# Mutations in an antibody Fv modelled against dihydroorotase

The target is dihydroorotase from Gemmatimonadota, possibly a single domain of it.

Target sequence: MTTTVRVFVNGRGLDAPAGGTALDAVSVHSSADAAAVHEGRLLVTDSRGLPVPADTPLFNGALFRLIPNRERDAADPATQFDS

Starting Fv, numbered sequentially along each chain: VH: QVQLVQSGAEVKKPGSSVKVSCKASGGTFRYYYVGWVRQAPGQGLEWVGSVSQFLDKANYARKFQGRVTITADKSSNIAYMELTSLRFEDTAVYYCARYSSYSKAQLSEEHREQLGVWGQGTTVTVSS VL: QSALTQPPSASGSPGQSVTISCTGTYNNIGNGRYVSWYQQHAGKVPKLMIFEDSERPSGVPDRFSGSKSGNTASLTVSGLQAEDEADYYCSSRASNRINYVFGGGTKLTVL

Predicted starting complex, target first:
């Protein structure tokens, strides 16, 4: 059993812990981006831009993108009042 | 089925400190902030602060800034709240509860309830 | 002073409806921030009754309903029962979107 899996975040390949999640992959990629995901400022998506849960289990070849979260609370489509 | 279990009641003298623990059983703090809410006798709910175990980052209500430290153990799903320089008005029940700041699109269904899981409360009595 | 204003008390007779208001500002209610409601019986921990303005957790009866208009959120308890006698608190997120704020609470009396 390997201790890591090969995944891609924003087109960059990296080794993430076997048994880890999308959040672990983002953490290896960038601690600042992982903070933004955890705080709801970034979304983790698949290659097509569709959101995936942060707790998505990893597998070899998994592909993730990070995009700004333009949806805040249900009726607040922008961060205008928070920035 | 997650439960938050807190440490037992404390009786403290003015000027001393108290440290209350909050342990997740049957669940995790990884995707959550652990929030702390207190309630003085006959009073309402008051936010104290929170910590993200994942970020190792705490946020405090302004009223408690400088007297409170909130931490989370990365390896054991235990969070702590320490309040120093205790005063008589700090007498209260202290609750922990969990919540997240993830986008709804990134939460599994069980994570959507915000402050839905509470600890049983820890009574802290400040008495001379 | 609480950033969210609730009436200190409310009352109703069994079988009737009571509505408890929670008034804030544009920045903590009116801009679409989610409001939650908690029920607390004497000596008990608070229990989440409504989240995301109007959603009920599993096990909460449908006679509890939440709504929001402008800067005011409302909890309506219909078909009032003796067991509904409790303190009720609203909440939303602080301006930093991480900390919570609570209303001052409303004591609901069943006559």
């Amino acid at each position: 059993m390997t201790t890591t899996v090969r995944v891609f975040v924003n087109g960059r390949g990296l080794d993430a812990p076997a048994g880890g999640t999308a959040l672990d992959a983002v953490s290896v990629h960038s601690s600042a981006d992982a903070a933004a995901v955890h705080e709801g400022r970034l979304l983790v998506t698949d290659s097509r831009g569709l959101p995936v849960p942060a707790d998505t289990p990893l597998f070899n070849g998994a592909l993730f993108r990070l995009i700004p979260n333009r949806e805040r609370d249900a009726a607040d489509p922008a961060t205008q009042f928070d920035s | 089925q997650v439960q938050l279990v807190q440490s037992g009641a404390e009786v403290k003298k003015p000027g001393s400190s108290v440290k209350v623990s909050c342990k997740a059983s049957g669940g995790t703090f990884r995707y959550y902030y652990v929030g702390w809410v207190r309630q003085a006798p006959g009073q309402g709910l008051e936010w104290v602060g929170s910590v993200s175990q994942f970020l190792d980052k705490a946020n405090y209500a302004r009223k408690f800034q400088g007297r409170v430290t909130i931490t989370a153990d990365k390896s054991s799903n235990i969070a702590y709240m320490e309040l120093t320089s205790l005063r008589f008005e700090d007498t209260a029940v202290y609750y922990c509860a969990r919540y997240s700041s993830y986008s709804k699109a990134q939460l599994s269904e069980e994570h959507r309830e915000q402050l839905g899981v509470w600890g049983q409360g820890t009574t802290v009595t400040v008495s001379s | 002073q609480s950033a969210l204003t609730q009436p200190p008390s409310a009352s109703g007779s069994p079988g009737q409806s009571v509505t408890i208001s929670c008034t804030g500002t544009y920045n903590n209610i009116g801009n679409g921030r989610y409001v939650s409601w908690y029920q607390q019986h004497a000596g008990k921990v608070p229990k989440l009754m409504i989240f995301e303005d109007s959603e009920r957790p599993s096990g909460v009866p449908d006679r509890f309903s939440g709504s929001k208009s402008g800067n005011t959120a409302s909890l309506t308890v219909s078909g009032l029962q003796a067991e509904d006698e409790a303190d009720y608190y609203c909440s939303s997120r602080a301006s930093n979107r991480i900390n919570y704020v609570f209303g001052g609470g409303t004591k609901l009396t069943v006559l």

All structures and binding outcomes here are computed, not measured.

## H:Y31D+L:R97D

This mutant comes out far behind the starting design, the first reference, and has no reliable pose. In the reference, H:Y31 (CDR-H1) hydrogen-bonds to T21 and packs against L23 and D55; unprefixed residues are the target's. L:R97 (CDR-L3) lies against R72 and forms salt bridges with D73 and D76. Both aspartates would face acidic residues, so repulsion may contribute.

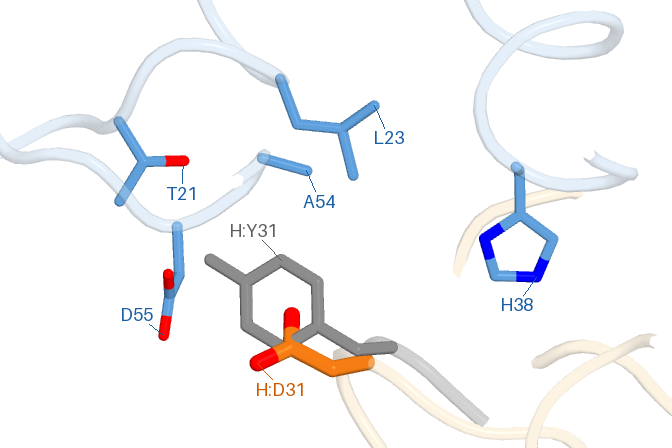
H:Y31D overlaid on the reference pose near T21, L23 and D55, with the old side chain gray, the new one orange and target residues blue. These views use one predicted model apiece and draw its polar contacts as dashes; the description keeps to bonds found in a majority of the models.

## H:L55R+H:Q106F

The pair is computed to be unfavorable, and its placement is uncertain. H:L55 (CDR-H2) normally rests on A35, H38 and E39, while H:Q106 (CDR-H3) packs against L43 and hydrogen-bonds to the V44 and V52 backbone. Either larger replacement might crowd its site.

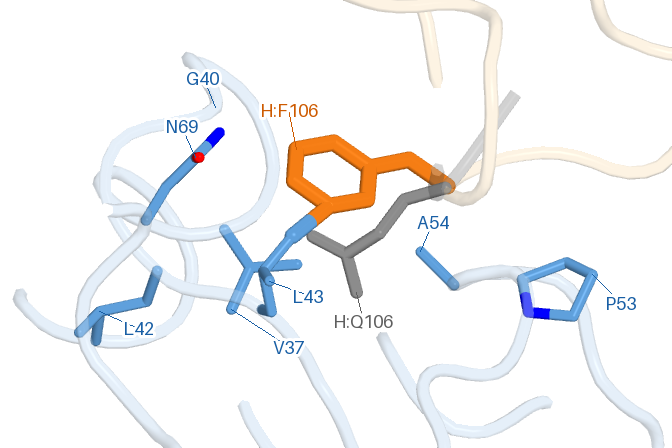
H:Q106F with V37, L43, P53 and A54.

## L:Y26L

This CDR-L1 mutation comes out ahead in the prediction and enters the reference. Neither tyrosine nor leucine touches the target consistently, so contacts do not explain the gain.

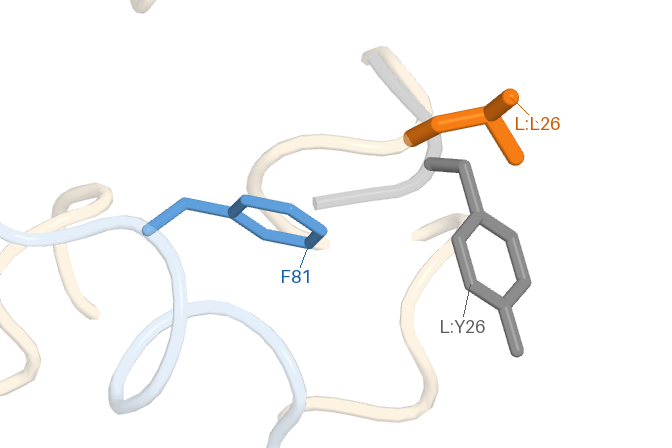
L:Y26L with F81.

## H:Y33K+H:S52G

The mutant is far inferior by the score and cannot be placed with confidence. Both original residues engage H38, H:Y33 (CDR-H1) by packing and H:S52 (CDR-H2) by a hydrogen bond. Removing the ring and the hydroxyl together probably leaves the histidine poorly held.

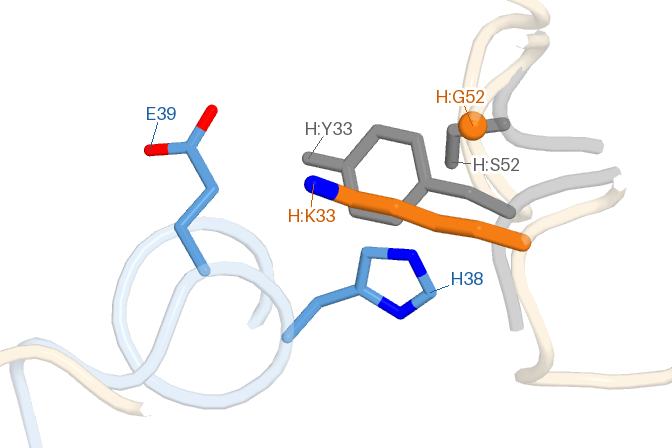
H:Y33K+H:S52G overlaid on the reference pose near H38 and E39.

## H:S103G+H:Q106G

These CDR-H3 glycines are computed to be favorable and are carried forward. H:S103 only grazes L43 and N69, and its replacement grazes E71. H:G106 gives up the glutamine's contacts with L43, V44 and V52 but keeps a main-chain hydrogen bond to A54. Those side-chain contacts thus appear dispensable. Glycine may let the loop settle more easily, though neither mutation is tested alone.

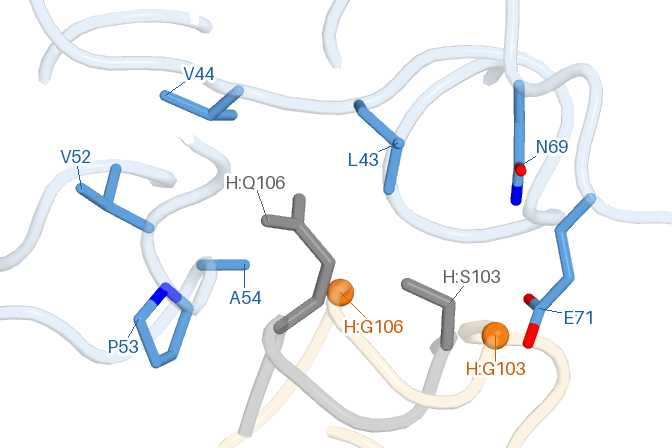
H:S103G+H:Q106G with L43, V44, V52, A54, N69 and E71.

## H:S52L

Leucine here falls far behind the reference in the prediction, with no dependable pose. It cannot reproduce the serine's hydrogen bond to H38 and takes more room. Since the glycine-containing mutant also fares badly, the site probably needs a small polar side chain.

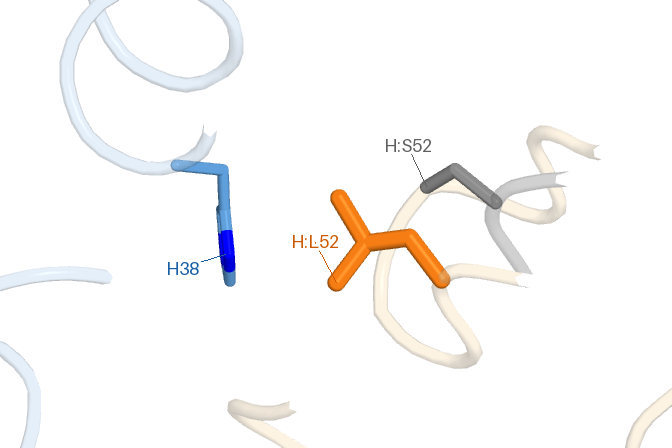
H:S52L with H38.

## H:Y102A+H:L107V

This CDR-H3 pair is computed to be strongly unfavorable, leaving the pose unresolved. H:Y102 packs against V37, H38 and A54 and hydrogen-bonds to H38, while H:L107 lies on D55. Removing the tyrosine is the larger chemical change and a plausible cause, but the shorter valine may also contribute.

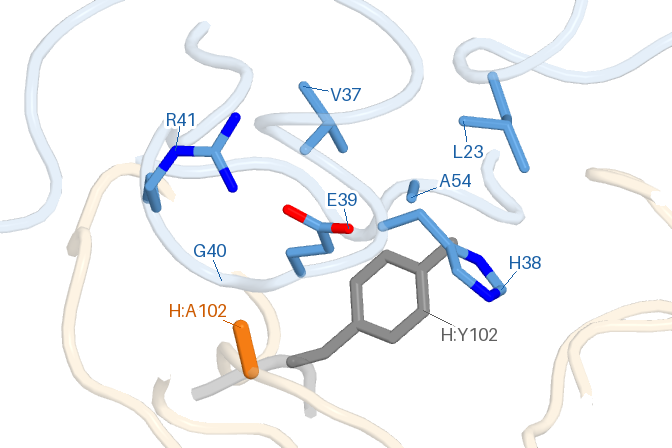
H:Y102A overlaid on the reference pose near V37, H38 and A54.

## H:F54V+H:K57N

By the score, this CDR-H2 mutant is markedly inferior. H:F54 spans L23, A34 and H38, whereas valine reaches only H38. H:K57 forms a salt bridge with E39, whereas asparagine finds no steady partner. Elsewhere, L:Y34 leaves D73, and L:R93 and L:R97 approach the like-charged R72. Lost nonpolar coverage and charge pairing probably both matter.

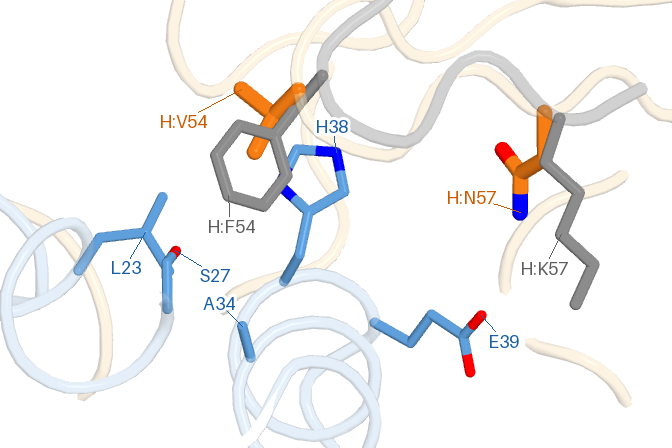
H:F54V+H:K57N with L23, A34, H38 and E39.

## H:E113N

The prediction is essentially unchanged, and the reference stays. Neither residue at this CDR-H3 position has a lasting target contact. H:Y31 gains packing on T21 and L:Y34 loses a hydrogen bond to E71, with no evident net effect.

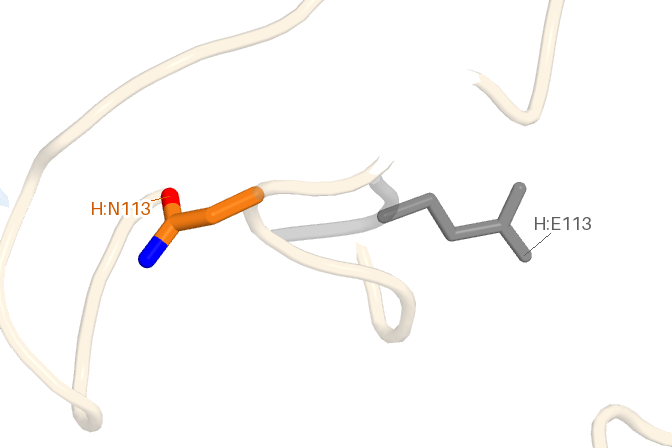
H:E113N with the reference overlaid on the mutant's pose and no target residue near enough to draw.

## H:H111L+H:L115T

This CDR-H3 mutant is superior by the score and becomes the reference. H:H111 only brushes D55, whereas leucine packs against it; H:115 has no steady contact before or after. The gain comes even though L:Y34 leaves D73 and both L:R93 and L:R97 sit near R72. Closer packing on D55 is a possible reason, but an effect of the threonine on the loop cannot be excluded.

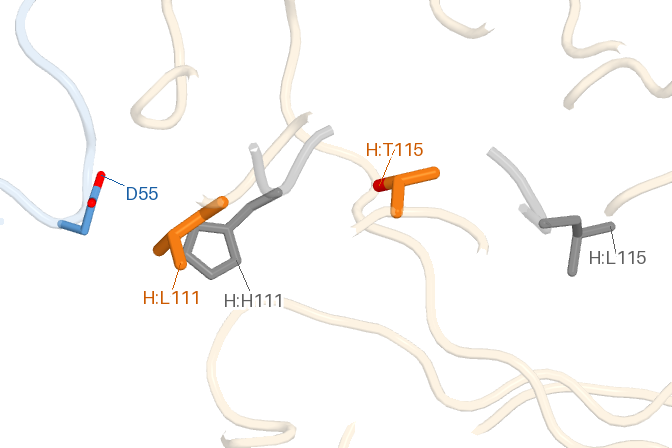
H:H111L+H:L115T with D55.

## L:R33H+L:N96G

The mutant comes out level with the reference and is not retained. L:R33 (CDR-L1) skims R72 and D76, while histidine packs on A75. L:N96 (CDR-L3) skims T79, and glycine lightly touches E39, G40 and R41. H:S101 gains a hydrogen bond to the H38 backbone and L:R93 moves away from R72, without a computed benefit.

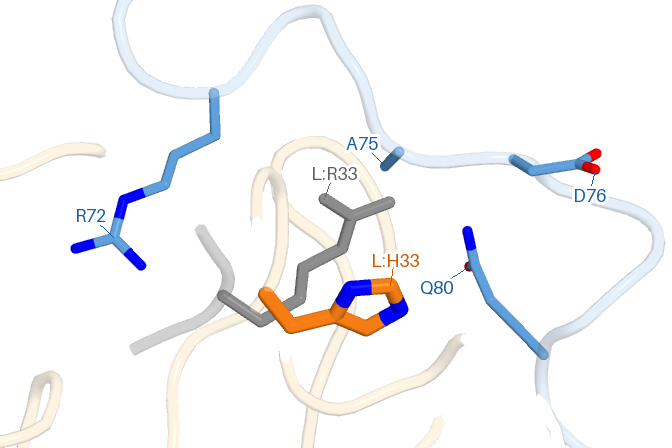
L:R33H with R72, A75 and D76.

## L:R33H+L:A94I

This combination is computed to be neutral and is set aside. The histidine now has no consistent target contact, and neither alanine nor isoleucine at L:94 (CDR-L3) has one. The added bulk apparently finds no target surface to cover.

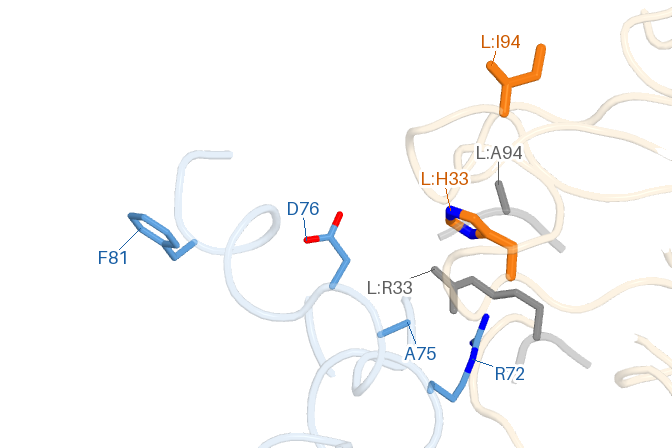
L:R33H+L:A94I with R72, A75, D76 and F81.

## L:R33H

Alone, the mutation scores about the same as the reference, which stands. The arginine's faint contacts with R72 and D76 disappear without replacement. This suggests that they matter little, and that L:N96G and L:A94I are also close to neutral.

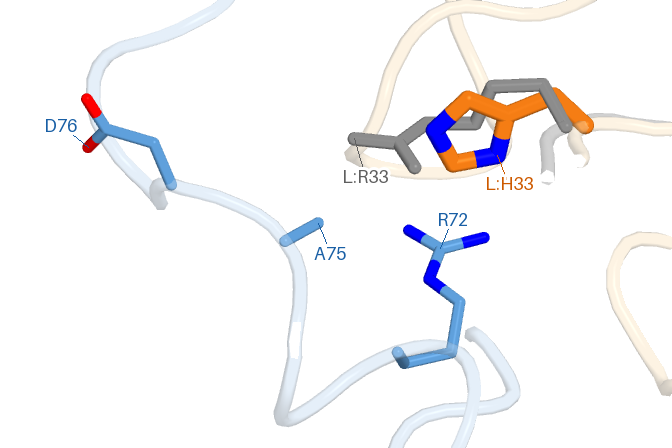
L:R33H with R72, A75 and D76.

## H:G106L+L:R97F

The pair comes out behind in the prediction. H:L106 keeps the main-chain bond to A54 and adds packing on L43, while L:F97 still lies on R72 without the like charge. H:S101 gains a bond to the H38 backbone and L:R93 leaves R72, but H:S108 loses its packing on P53. Most of these changes look helpful, so contacts explain the result poorly. Bulk at H:106 may disturb the loop, which would fit the phenylalanine and glycine mutants, although each includes a second mutation.

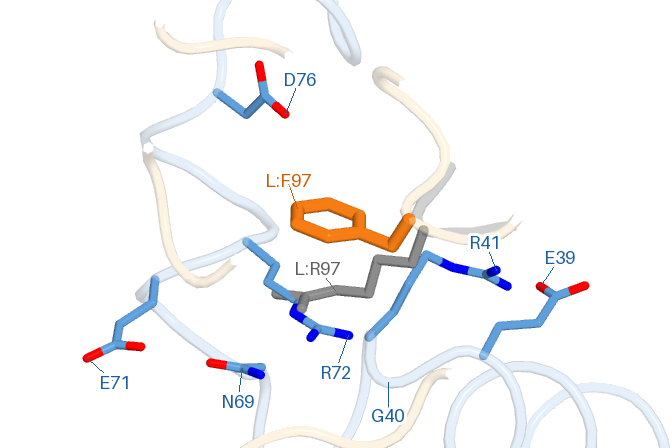
L:R97F with E71, R72 and D76.

## H:F54I+L:I98P

This mutant is inferior by the score. Isoleucine at H:54 keeps L23 but loses A34 and H38, and proline at L:98 (CDR-L3) only brushes E39, against which L:I98 packs. E39 also loses H:L55 and the H:K57 salt bridge. A new hydrogen bond from the L:G32 backbone to R72 and relief of the L:R97 like-charge contact evidently do not compensate. Like valine, isoleucine seems unable to cover the whole patch, though proline may share the cost.

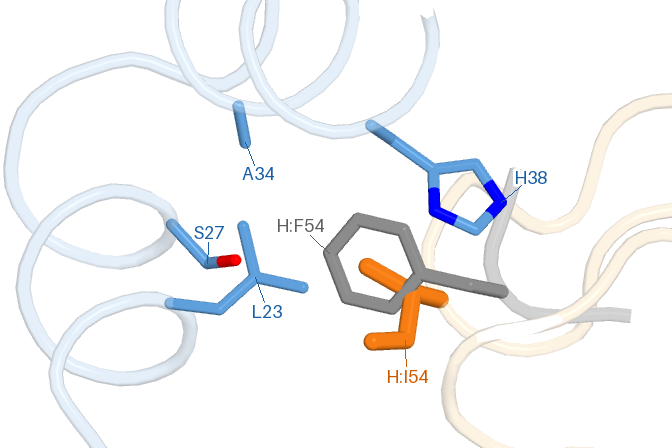
H:F54I with L23, A34 and H38.

## Final design and target preferences

The best design carries H:S103G+H:Q106G+H:H111L+H:L115T+L:Y26L. It comes out far ahead of the start in the prediction, with a confidently modelled interface.

Final Fv: VH: QVQLVQSGAEVKKPGSSVKVSCKASGGTFRYYYVGWVRQAPGQGLEWVGSVSQFLDKANYARKFQGRVTITADKSSNIAYMELTSLRFEDTAVYYCARYSSYGKAGLSEELREQTGVWGQGTTVTVSS VL: QSALTQPPSASGSPGQSVTISCTGTLNNIGNGRYVSWYQQHAGKVPKLMIFEDSERPSGVPDRFSGSKSGNTASLTVSGLQAEDEADYYCSSRASNRINYVFGGGTKLTVL

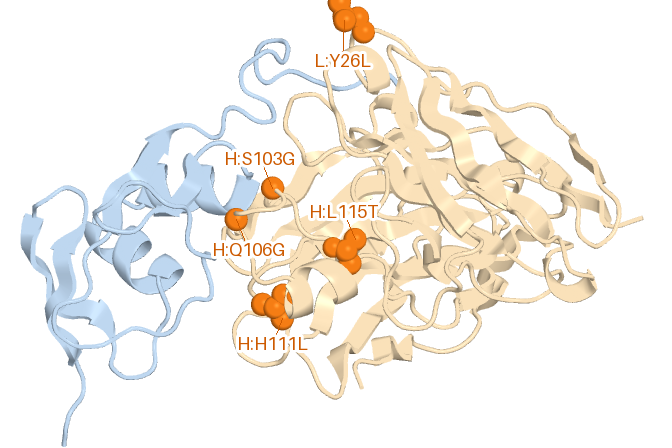
The final complex, with the target pale blue, the Fv pale orange and side chains that differ from the start as orange spheres.

The predictions favor a binder that surrounds H38, with aromatic rings at H:33, H:54 and H:102 and hydrogen bonds from H:S52 and H:Y102. Neighboring E39 takes a positive charge from H:K57 and nonpolar packing from H:L55 and L:I98. H:Y31 covers T21, L23 and D55, while H:R30, never varied, pairs with D24. Along P53, A54 and D55, the preferred CDR-H3 has glycines at H:103 and H:106, a hydrogen-bonding serine at H:108 and leucines at H:107 and H:111. On the light chain, L:Y34 and L:R97 meet the E71–R72 segment, while L:33 appears tolerant.

The predictions argue against smaller aliphatic residues in place of the rings around H38, bulk at H:52 or H:106, loss of the E39 salt bridge, and acids facing D55, D73 or D76. Of these, only H:S52L is tested alone; the rest are inferred from paired mutations.